The starting design is a 118-residue nanobody that sits across strand, loop and helix residues of its target, a dinitrogenase iron-molybdenum cofactor biosynthesis domain-containing protein from Campylobacterales. Every structure and binding effect described here is predicted by computation, not measured.

Target sequence: MIVFPVKTNKENASVSPLFGKAKYFAFYDGETVKIEANPYNKGSMIIDWFLSKGVDKIVIKEMGIKPFNKLKNTNIKVLYAGDDKVTTNEVIENFENNTLKLISEEELLIIVKNHKGAKAH

Starting binder: QVQLQESGGGLVQPGGSLRLSCIASGRTYFFAATGWFRQVPGKERTFVSGIRGARKKTYYVNSVKGRFTISRDRAKNTVYLQMNSLKPEDTAVYYCAAKSYYKTDAYWGQGTQVTVSS

Computed backbone of the complex, before any changes:
Amino acid sequence: MIVFPVKTNKENASVSPLFGKAKYFAFYDGETVKIEANPYNKGSMIIDWFLSKGVDKIVIKEMGIKPFNKLKNTNIKVLYAGDDKVTTNEVIENFENNTLKLISEEELLIIVKNHKGAKAH
Amino acid sequence: QVQLQESGGGLVQPGGSLRLSCIASGRTYFFAATGWFRQVPGKERTFVSGIRGARKKTYYVNSVKGRFTISRDRAKNTVYLQMNSLKPEDTAVYYCAAKSYYKTDAYWGQGTQVTVSS
Repeated sequence: MIVFPVKTNKENASVSPLFGKAKYFAFYDGETVKIEANPYNKGSMIIDWFLSKGVDKIVIKEMGIKPFNKLKNTNIKVLYAGDDKVTTNEVIENFENNTLKLISEEELLIIVKNHKGAKAH
Repeated sequence: QVQLQESGGGLVQPGGSLRLSCIASGRTYFFAATGWFRQVPGKERTFVSGIRGARKKTYYVNSVKGRFTISRDRAKNTVYLQMNSLKPEDTAVYYCAAKSYYKTDAYWGQGTQVTVSS
């Protein structure tokens, strides 16, 4: 299962640049998408929520330090959504085409250190 | 609401060709999959051909491989089925189907009759 933050609960919602403060997450099980409201305000609780749903990959633009620290203790892989604005259906097709960059722990740390504005908990 | 409209059916002699079209209207987002099914009276609908994802991965039932070609024009929200070397056993109502990422049930067109007869 993959998950990524989205701006709205509408079909084909735009990917959110926010992670911890994202309003919604899209969960893709390989067949269908379910968009769920973010029930948490802390990044570590969001990662635990993803684990409970069987998530093994996340697609992001940015991430705060708290979810990053929690991810290091998991087998969840991190993929980059890209620099351009993208929609839910585009992320899924890019994922299925293997065109999303797999992010190493070192690369993710750089993203986390460059993170400005909203903080994930 | 999504609606699918098929066209291009008709009567053709064995060995002939037809091109089916399916135009989607309503919500125009990319579908997860689109394809064609066919139904002979008194039998269940059966899979004919499908196209999935951005990679345009295509699928065919064995009885139509090499004779039928599925294609897609996303700019026109249209899926095509080129049917060559038609046989009497291809006679059926052909249905367009589309699967969204967001619903479990597929959308279906009304069907178009294809008749292959001398």

Numbering is sequential along each chain and follows no antibody scheme. In CDR3, binder Tyr101 pairs its backbone with target Val33 and rests against target Tyr28, Asn89 and Ile92. Binder Tyr102 lies among target Glu11, Val33, Thr88 and Asn89, hydrogen bonding to Asn89 and the Asn12 backbone. In CDR1, Tyr29 leans on target Glu11 and Asn12, and the Phe30 backbone bonds to target Asn89.

In CDR2, Arg52 bonds to the target's Gly30 backbone and forms a salt bridge with its Glu96, Ala54 touches target Glu93, and Arg55 hydrogen bonds with target Glu96 and Asn97. Framework Arg74 pairs with target Glu93.

## Trial 1: CDR2 and position 103

Is predicted binding impaired by Arg52Ser/Ala54Tyr/Arg55Gly/Lys103Arg? Yes, it is impaired, so the starting design remains the parent sequence, the one on which new mutations are made.

The variant has no reliable pose. Serine cannot reproduce the salt bridge from binder Arg52 to target Glu96, a plausible cost, though any of the mutations could contribute.

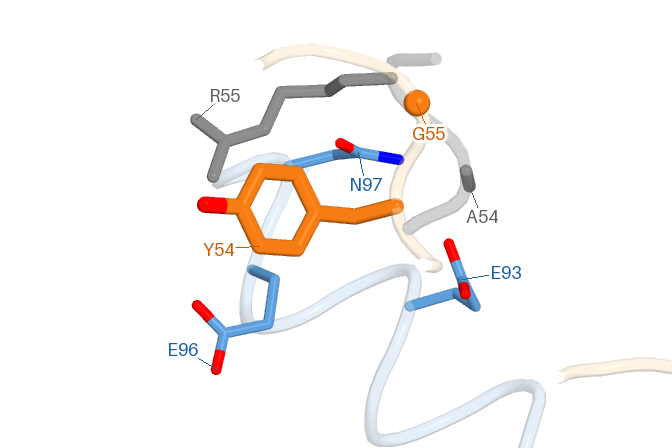
Ala54Tyr and Arg55Gly are shown near target Glu93, Glu96 and Asn97, with old side chains gray, new ones orange and target residues blue. Here and below, any dashes link polar atoms that lie close in one sampled model; the text counts only contacts that most of the models share.

## Trial 2: Positions 55, 99 and 101

Does Arg55Ser/Lys99Thr/Tyr101Lys favour or disfavour binding? It strongly disfavours predicted binding, and the parent sequence stays.

The new contacts are uncertain. Lysine at binder position 101 may put a charge against target Tyr28 and Ile92, a largely nonpolar patch, while threonine removes the positive charge that binder Lys99 holds near target Glu31.

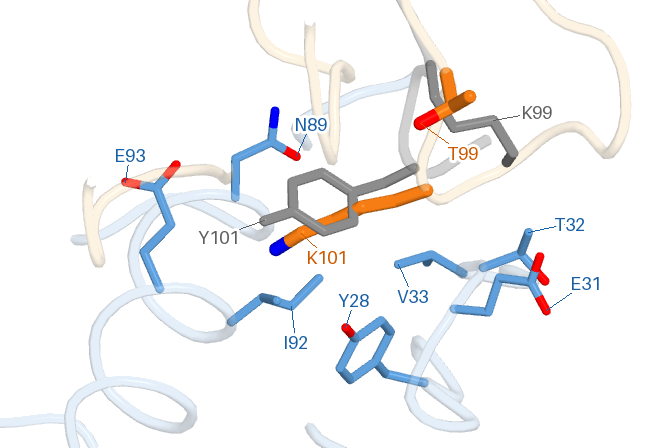
Tyr101Lys and Lys99Thr are laid onto the earlier pose beside target Tyr28, Glu31, Thr32 and Ile92.

## Trial 3: Positions 31, 101 and 103

Does Phe31Trp/Tyr101Asp/Lys103Pro make the binder stickier? No, it is predicted to be far less sticky and is dropped.

Binder Phe31 and Lys103 only graze the target, whereas Tyr101 is well engaged. No dependable pose emerges, but aspartate would probably pay heavily to shed its water beside target Ile92, on an already acidic surface.

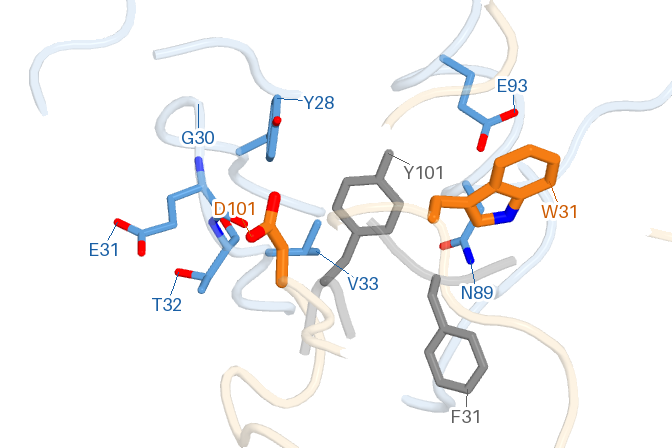
Tyr101Asp and Phe31Trp are laid onto the earlier pose near target Tyr28, Val33, Asn89 and Glu93.

## Trial 4: Two CDR3 side chains

Would Lys99Asp/Tyr102Phe be a gain or a loss for binding? It is a large predicted loss, and neither mutation is kept.

Phenylalanine lacks the hydrogen-bonding hydroxyl of binder Tyr102, and aspartate brings a negative charge near target Glu31. Either could hurt, and the variant cannot be placed with confidence.

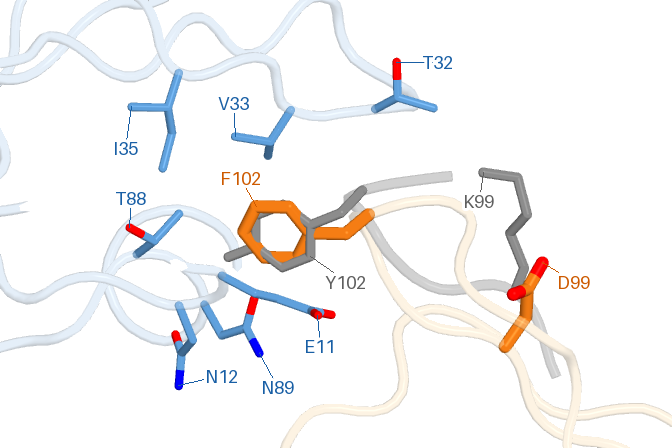
Tyr102Phe and Lys99Asp appear with target Glu11, Asn12, Thr32 and Asn89.

## Trial 5: Two serines

Is Tyr29Ser/Tyr102Ser a favourable change for binding? No, the prediction is very unfavourable, and the parent sequence stands.

Both binder tyrosines touch target Glu11, and Tyr102 also reaches target Val33, Thr88 and Asn89. Serine is probably too small to fill that second site, although there is no trustworthy pose to confirm it.

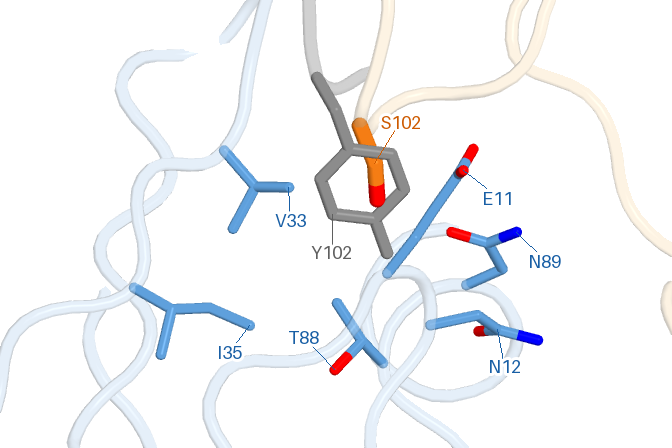
Tyr102Ser is shown among target Glu11, Asn12, Val33, Thr88 and Asn89.

## Trial 6: All three CDRs

How would binding shift with Phe31Leu/Arg55Pro/Lys57Thr/Tyr101Pro? It is predicted to weaken greatly, so nothing carries forward.

Of the replaced binder residues, Arg55 and Tyr101 make the substantial contacts. Two prolines could reshape two loops at once, but the variant has no settled pose and no single mutation can be blamed.

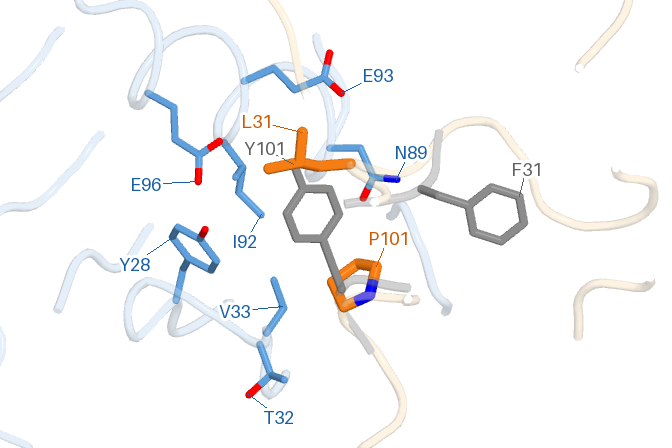
Tyr101Pro and Phe31Leu are laid onto the earlier pose beside target Tyr28, Val33, Ile92 and Glu93.

## Trial 7: Positions 29 and 101

Is binding impaired by Tyr29Gly/Tyr101Val? No, predicted binding is roughly preserved, though the parent sequence is retained.

Binder Val101 keeps the backbone pairing with target Val33, while Gly29 merely brushes target Asn89. The binder shifts, bringing its Phe30 onto target Ile92 and its Ala32 and Arg52 to target Glu31. In exchange, CDR2 gives up its hydrogen bonds to the target's Gly30 and Glu96 backbones and its packing on Glu93. Neither tyrosine ring appears indispensable.

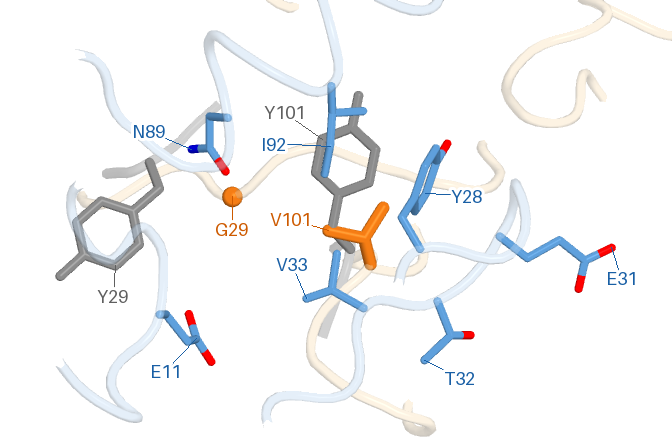
Tyr101Val and Tyr29Gly appear with target Glu11, Val33, Asn89 and Ile92.

## Trial 8: Positions 27, 29, 55 and 101

Does Arg27Lys/Tyr29Arg/Arg55Pro/Tyr101Phe favour or disfavour binding? It heavily disfavours modelled binding and is set aside.

Binder Arg27 has no lasting contact, and phenylalanine retains the ring at position 101. Proline might distort CDR2 beside target Glu96 and Asn97, but without a credible pose the cause stays open.

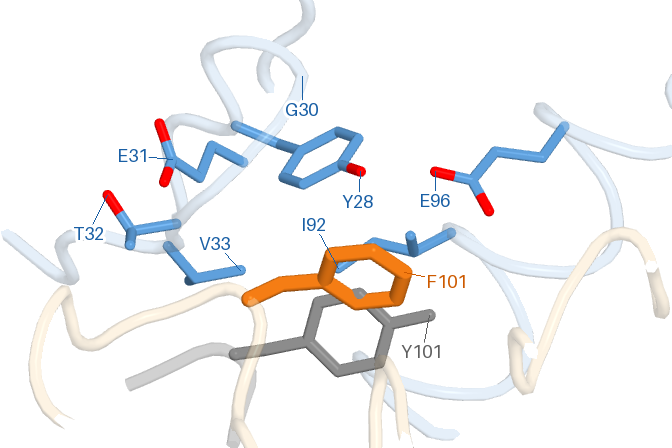
Tyr101Phe is laid onto the earlier pose near target Tyr28, Val33 and Ile92.

## Trial 9: Positions 28 and 101

Does Thr28Asp/Tyr101Pro make the binder stickier? No, it is computed to be less sticky, and the parent sequence is unchanged.

Binder Thr28 makes no steady contact, while proline removes the ring lying against target Tyr28 and Ile92. An added negative charge may suit this acidic surface poorly, but the pose is unresolved and the two effects cannot be separated.

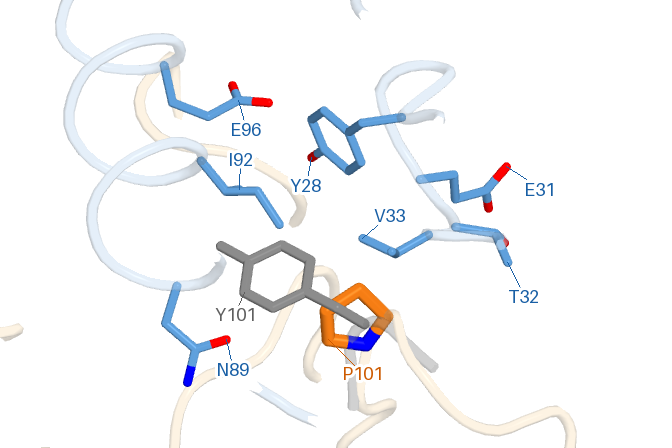
Tyr101Pro is shown beside target Tyr28, Val33, Asn89 and Ile92.

## Trial 10: Positions 32 and 101

Would Ala32Ile/Tyr101Pro be a gain or a loss for binding? It is a predicted gain, and this variant becomes the parent sequence.

Binder Ile32 reaches target Glu31, which alanine does not steadily touch. Binder Pro101 keeps the backbone bond to target Val33, as proline can through its carbonyl, and rests on target Ile92. Binder Phe30 settles against target Asn89 and Ile92, while CDR2 trades a hydrogen bond to target Glu96 for one to Asn97.

The same proline features in the setbacks of trials 6 and 9, so the accompanying mutations evidently matter.

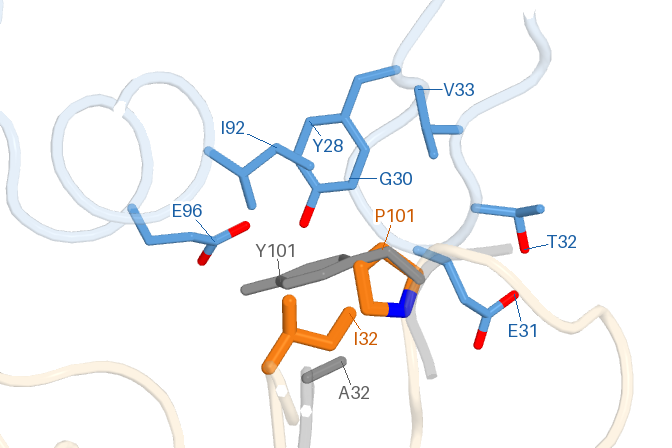
Tyr101Pro and Ala32Ile appear with target Tyr28, Glu31, Val33 and Ile92.

## Trial 11: CDR2 and position 99

Is Arg52Lys/Gly53Asp/Arg55Asn/Lys99Val a favourable change for binding? No, it is predicted to be highly unfavourable and is not kept.

In the parent sequence, binder Lys99 now hydrogen bonds to target Thr32 and the Glu31 backbone, and valine loses both bonds. Binder Lys52 retains the salt bridge to target Glu96 but lacks arginine's bond to the target's Gly30 backbone. The pose shifts, plausibly because these polar anchors go together.

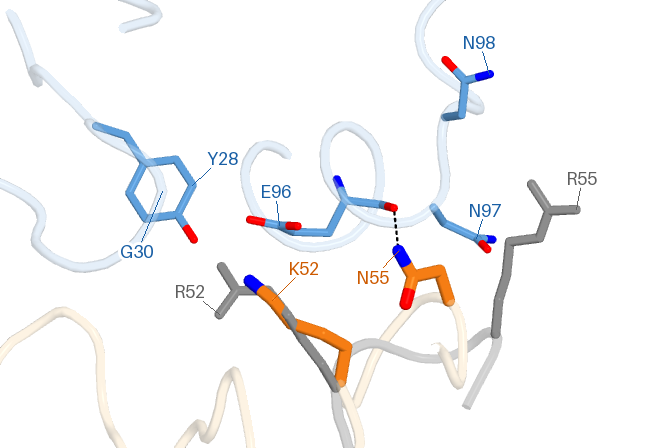
Arg52Lys and Arg55Asn are shown near target Gly30, Glu96 and Asn97.

## Trial 12: Positions 34 and 102

How would binding shift with Thr34Met/Tyr102Trp? It is expected to strengthen, and both mutations join the parent sequence.

Binder Trp102 keeps a hydrogen bond to target Asn89. It gives up tyrosine's bond to the target's Asn12 backbone but extends its packing to Asn12 and Ile35. Elsewhere, binder Arg52 gains a bond to target Tyr28, and binder Arg55 loses one to target Asn97. Since position 34 has no steady contact either way, the larger ring is the likelier contributor, though it is not tested alone.

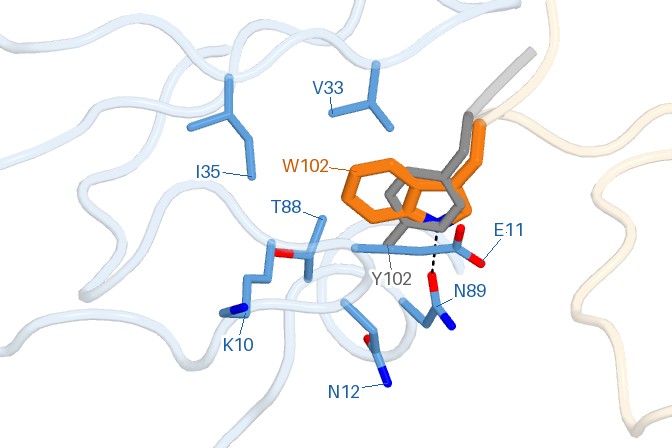
Tyr102Trp is shown among target Glu11, Asn12, Val33, Ile35, Thr88 and Asn89.

## Trial 13: Positions 29, 53, 103 and 104

Is binding impaired by Tyr29Leu/Gly53Leu/Lys103Arg/Thr104Glu? Not at all; predicted binding is enhanced, and all four carry forward.

Where binder Thr104 only grazes target Thr32, glutamate forms a salt bridge with target Lys34, a positive charge on this mostly acidic face. That may explain the gain, since neither leucine holds a contact and binder Arg103 remains marginal. Binder Ala54 also comes to rest on target Glu96 and Asn97, while binder Arg74 loses its bridge to target Glu93.

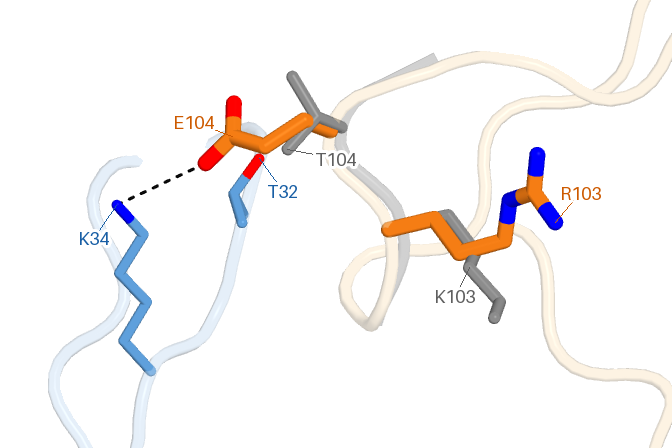
Thr104Glu and Lys103Arg appear beside target Thr32 and Lys34.

## Trial 14: Positions 54, 99 and 101

Does Ala54Leu/Lys99Asp/Pro101Lys favour or disfavour binding? It sharply disfavours computed binding, leaving the parent sequence in place.

With no reliable pose, the reasons are inferred. Binder Asp99 cannot donate lysine's hydrogen bonds and may repel target Glu31, binder Lys101 brings charge toward target Ile92, and leucine could crowd target Glu96 and Asn97.

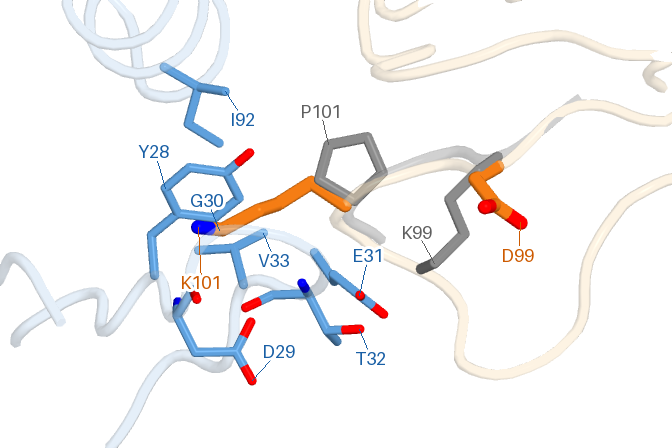
Pro101Lys and Lys99Asp are laid onto the earlier pose near target Glu31, Thr32, Val33 and Ile92.

## Trial 15: Positions 52, 54, 101 and 103

Does Arg52Lys/Ala54Gly/Pro101Gly/Arg103Tyr make the binder stickier? No, it is predicted to be much less sticky and is discarded.

The glycines remove side chains that touch target Ile92, Glu96 and Asn97, and may loosen both loops. Lysine could again miss the target's Gly30 backbone, though the variant's placement is too uncertain to tell.

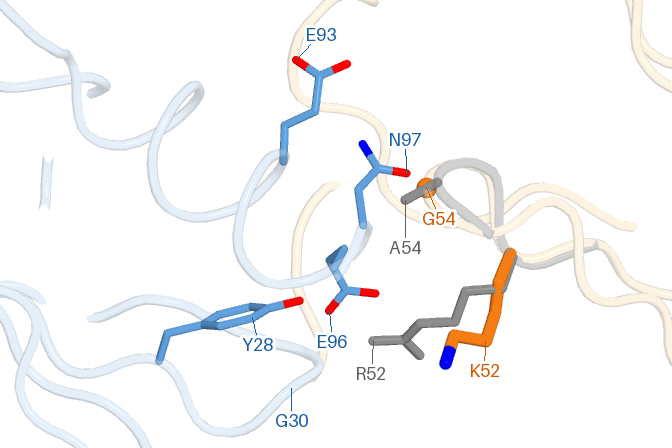
Arg52Lys and Ala54Gly are laid onto the earlier pose beside target Gly30, Glu96 and Asn97.

## Trial 16: CDR3 and position 55

Would Arg55Asn/Lys99Arg/Trp102Phe/Glu104Arg be a gain or a loss for binding? It is a large modelled loss, so the parent sequence stays.

Binder Phe102 neither reaches target Ile35 nor hydrogen bonds to target Asn89, and binder Arg104 forfeits the bridge to target Lys34. Binder Arg99 pairs with target Glu31 in place of lysine's hydrogen bonds, apparently too little to compensate.

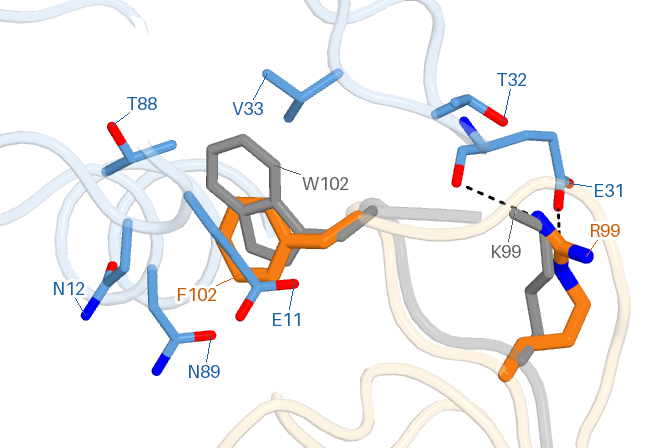
Trp102Phe and Lys99Arg appear with target Glu11, Glu31, Thr32 and Asn89.

## Trial 17: Positions 55, 56 and 106

Is Arg55Ser/Lys56Gly/Ala106Pro a favourable change for binding? Yes, the prediction is favourable, and this becomes the parent sequence.

Binder Ser55 only skims target Glu96, giving up arginine's hydrogen bond there and its packing against target Asn97. Binder positions 56 and 106 have no stable contact before or after. The salt bridge from binder Arg74 to target Glu93 returns, but contacts alone do not clearly explain the gain, and altered loop shape may play a part.

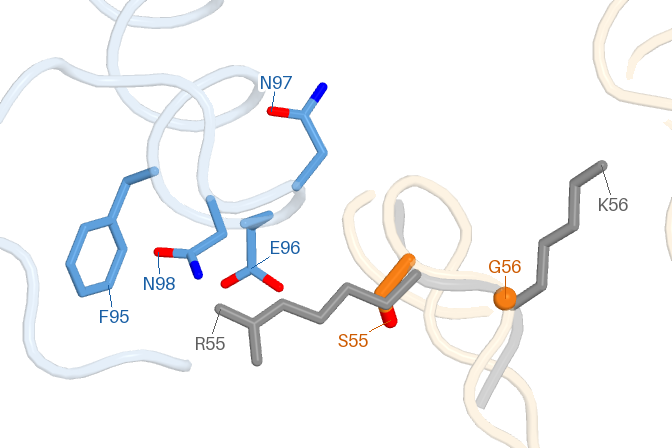
Arg55Ser and Lys56Gly are shown near target Phe95, Glu96, Asn97 and Asn98.

## Trial 18: Positions 32 and 52

How would binding shift with Ile32Leu/Arg52Thr? It is predicted to weaken, and neither mutation is adopted.

Binder Leu32 still touches target Glu31 and adds target Tyr28. Threonine, however, loses both the salt bridge to target Glu96 and the bond to the target's Gly30 backbone, and binder Ala54 slips off target Asn97. Removing the long, charged arginine is the more probable cost.

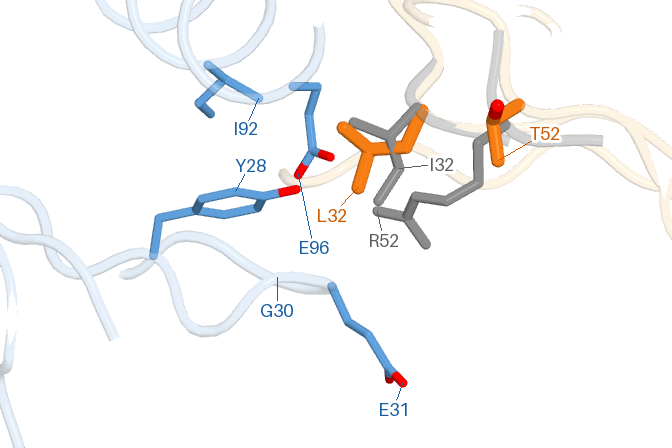
Ile32Leu and Arg52Thr appear with target Tyr28, Gly30, Glu31 and Glu96.

## What this target wants

The best design comes from trial 17. It combines the mutations of trials 10, 12, 13 and 17, has a confidently modelled interface, and is predicted to bind far better than the start.

Final binder: QVQLQESGGGLVQPGGSLRLSCIASGRTLFFIAMGWFRQVPGKERTFVSGIRLASGKTYYVNSVKGRFTISRDRAKNTVYLQMNSLKPEDTAVYYCAAKSPWREDPYWGQGTQVTVSS

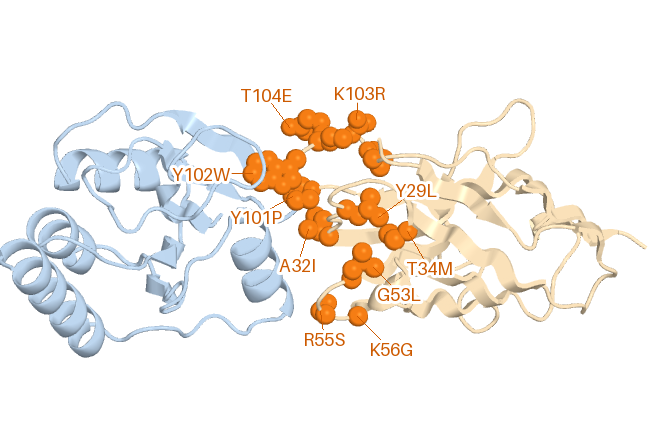
The final complex shows the target in pale blue and the binder in pale orange, with side chains that differ from the start as orange spheres.

The predictions favour a CDR3 that follows the target from Glu31 to Ile35. Binder Lys99 donates hydrogen bonds to target Glu31 and Thr32, and acidic binder Glu104 meets target Lys34. Position 101 pairs its backbone with target Val33 and can be compact and nonpolar, with proline succeeding alongside binder Ile32. Position 102 suits a large aromatic able to hydrogen bond with target Asn89, tryptophan in the best design.

Along the target's helix, the predictions favour binder Phe30 against target Asn89, Ile92 and Glu93, and a small Ala54 against target Glu96 and Asn97. Binder Arg52 links target Glu96 with the Gly30 backbone, and binder Arg74 answers the charge of target Glu93.

They disfavour variants that replace binder Arg52 or Lys99, put a charge or glycine at 101, or reduce 102 to phenylalanine or serine. Because every trial changes several residues, each of these preferences is an inference from combinations.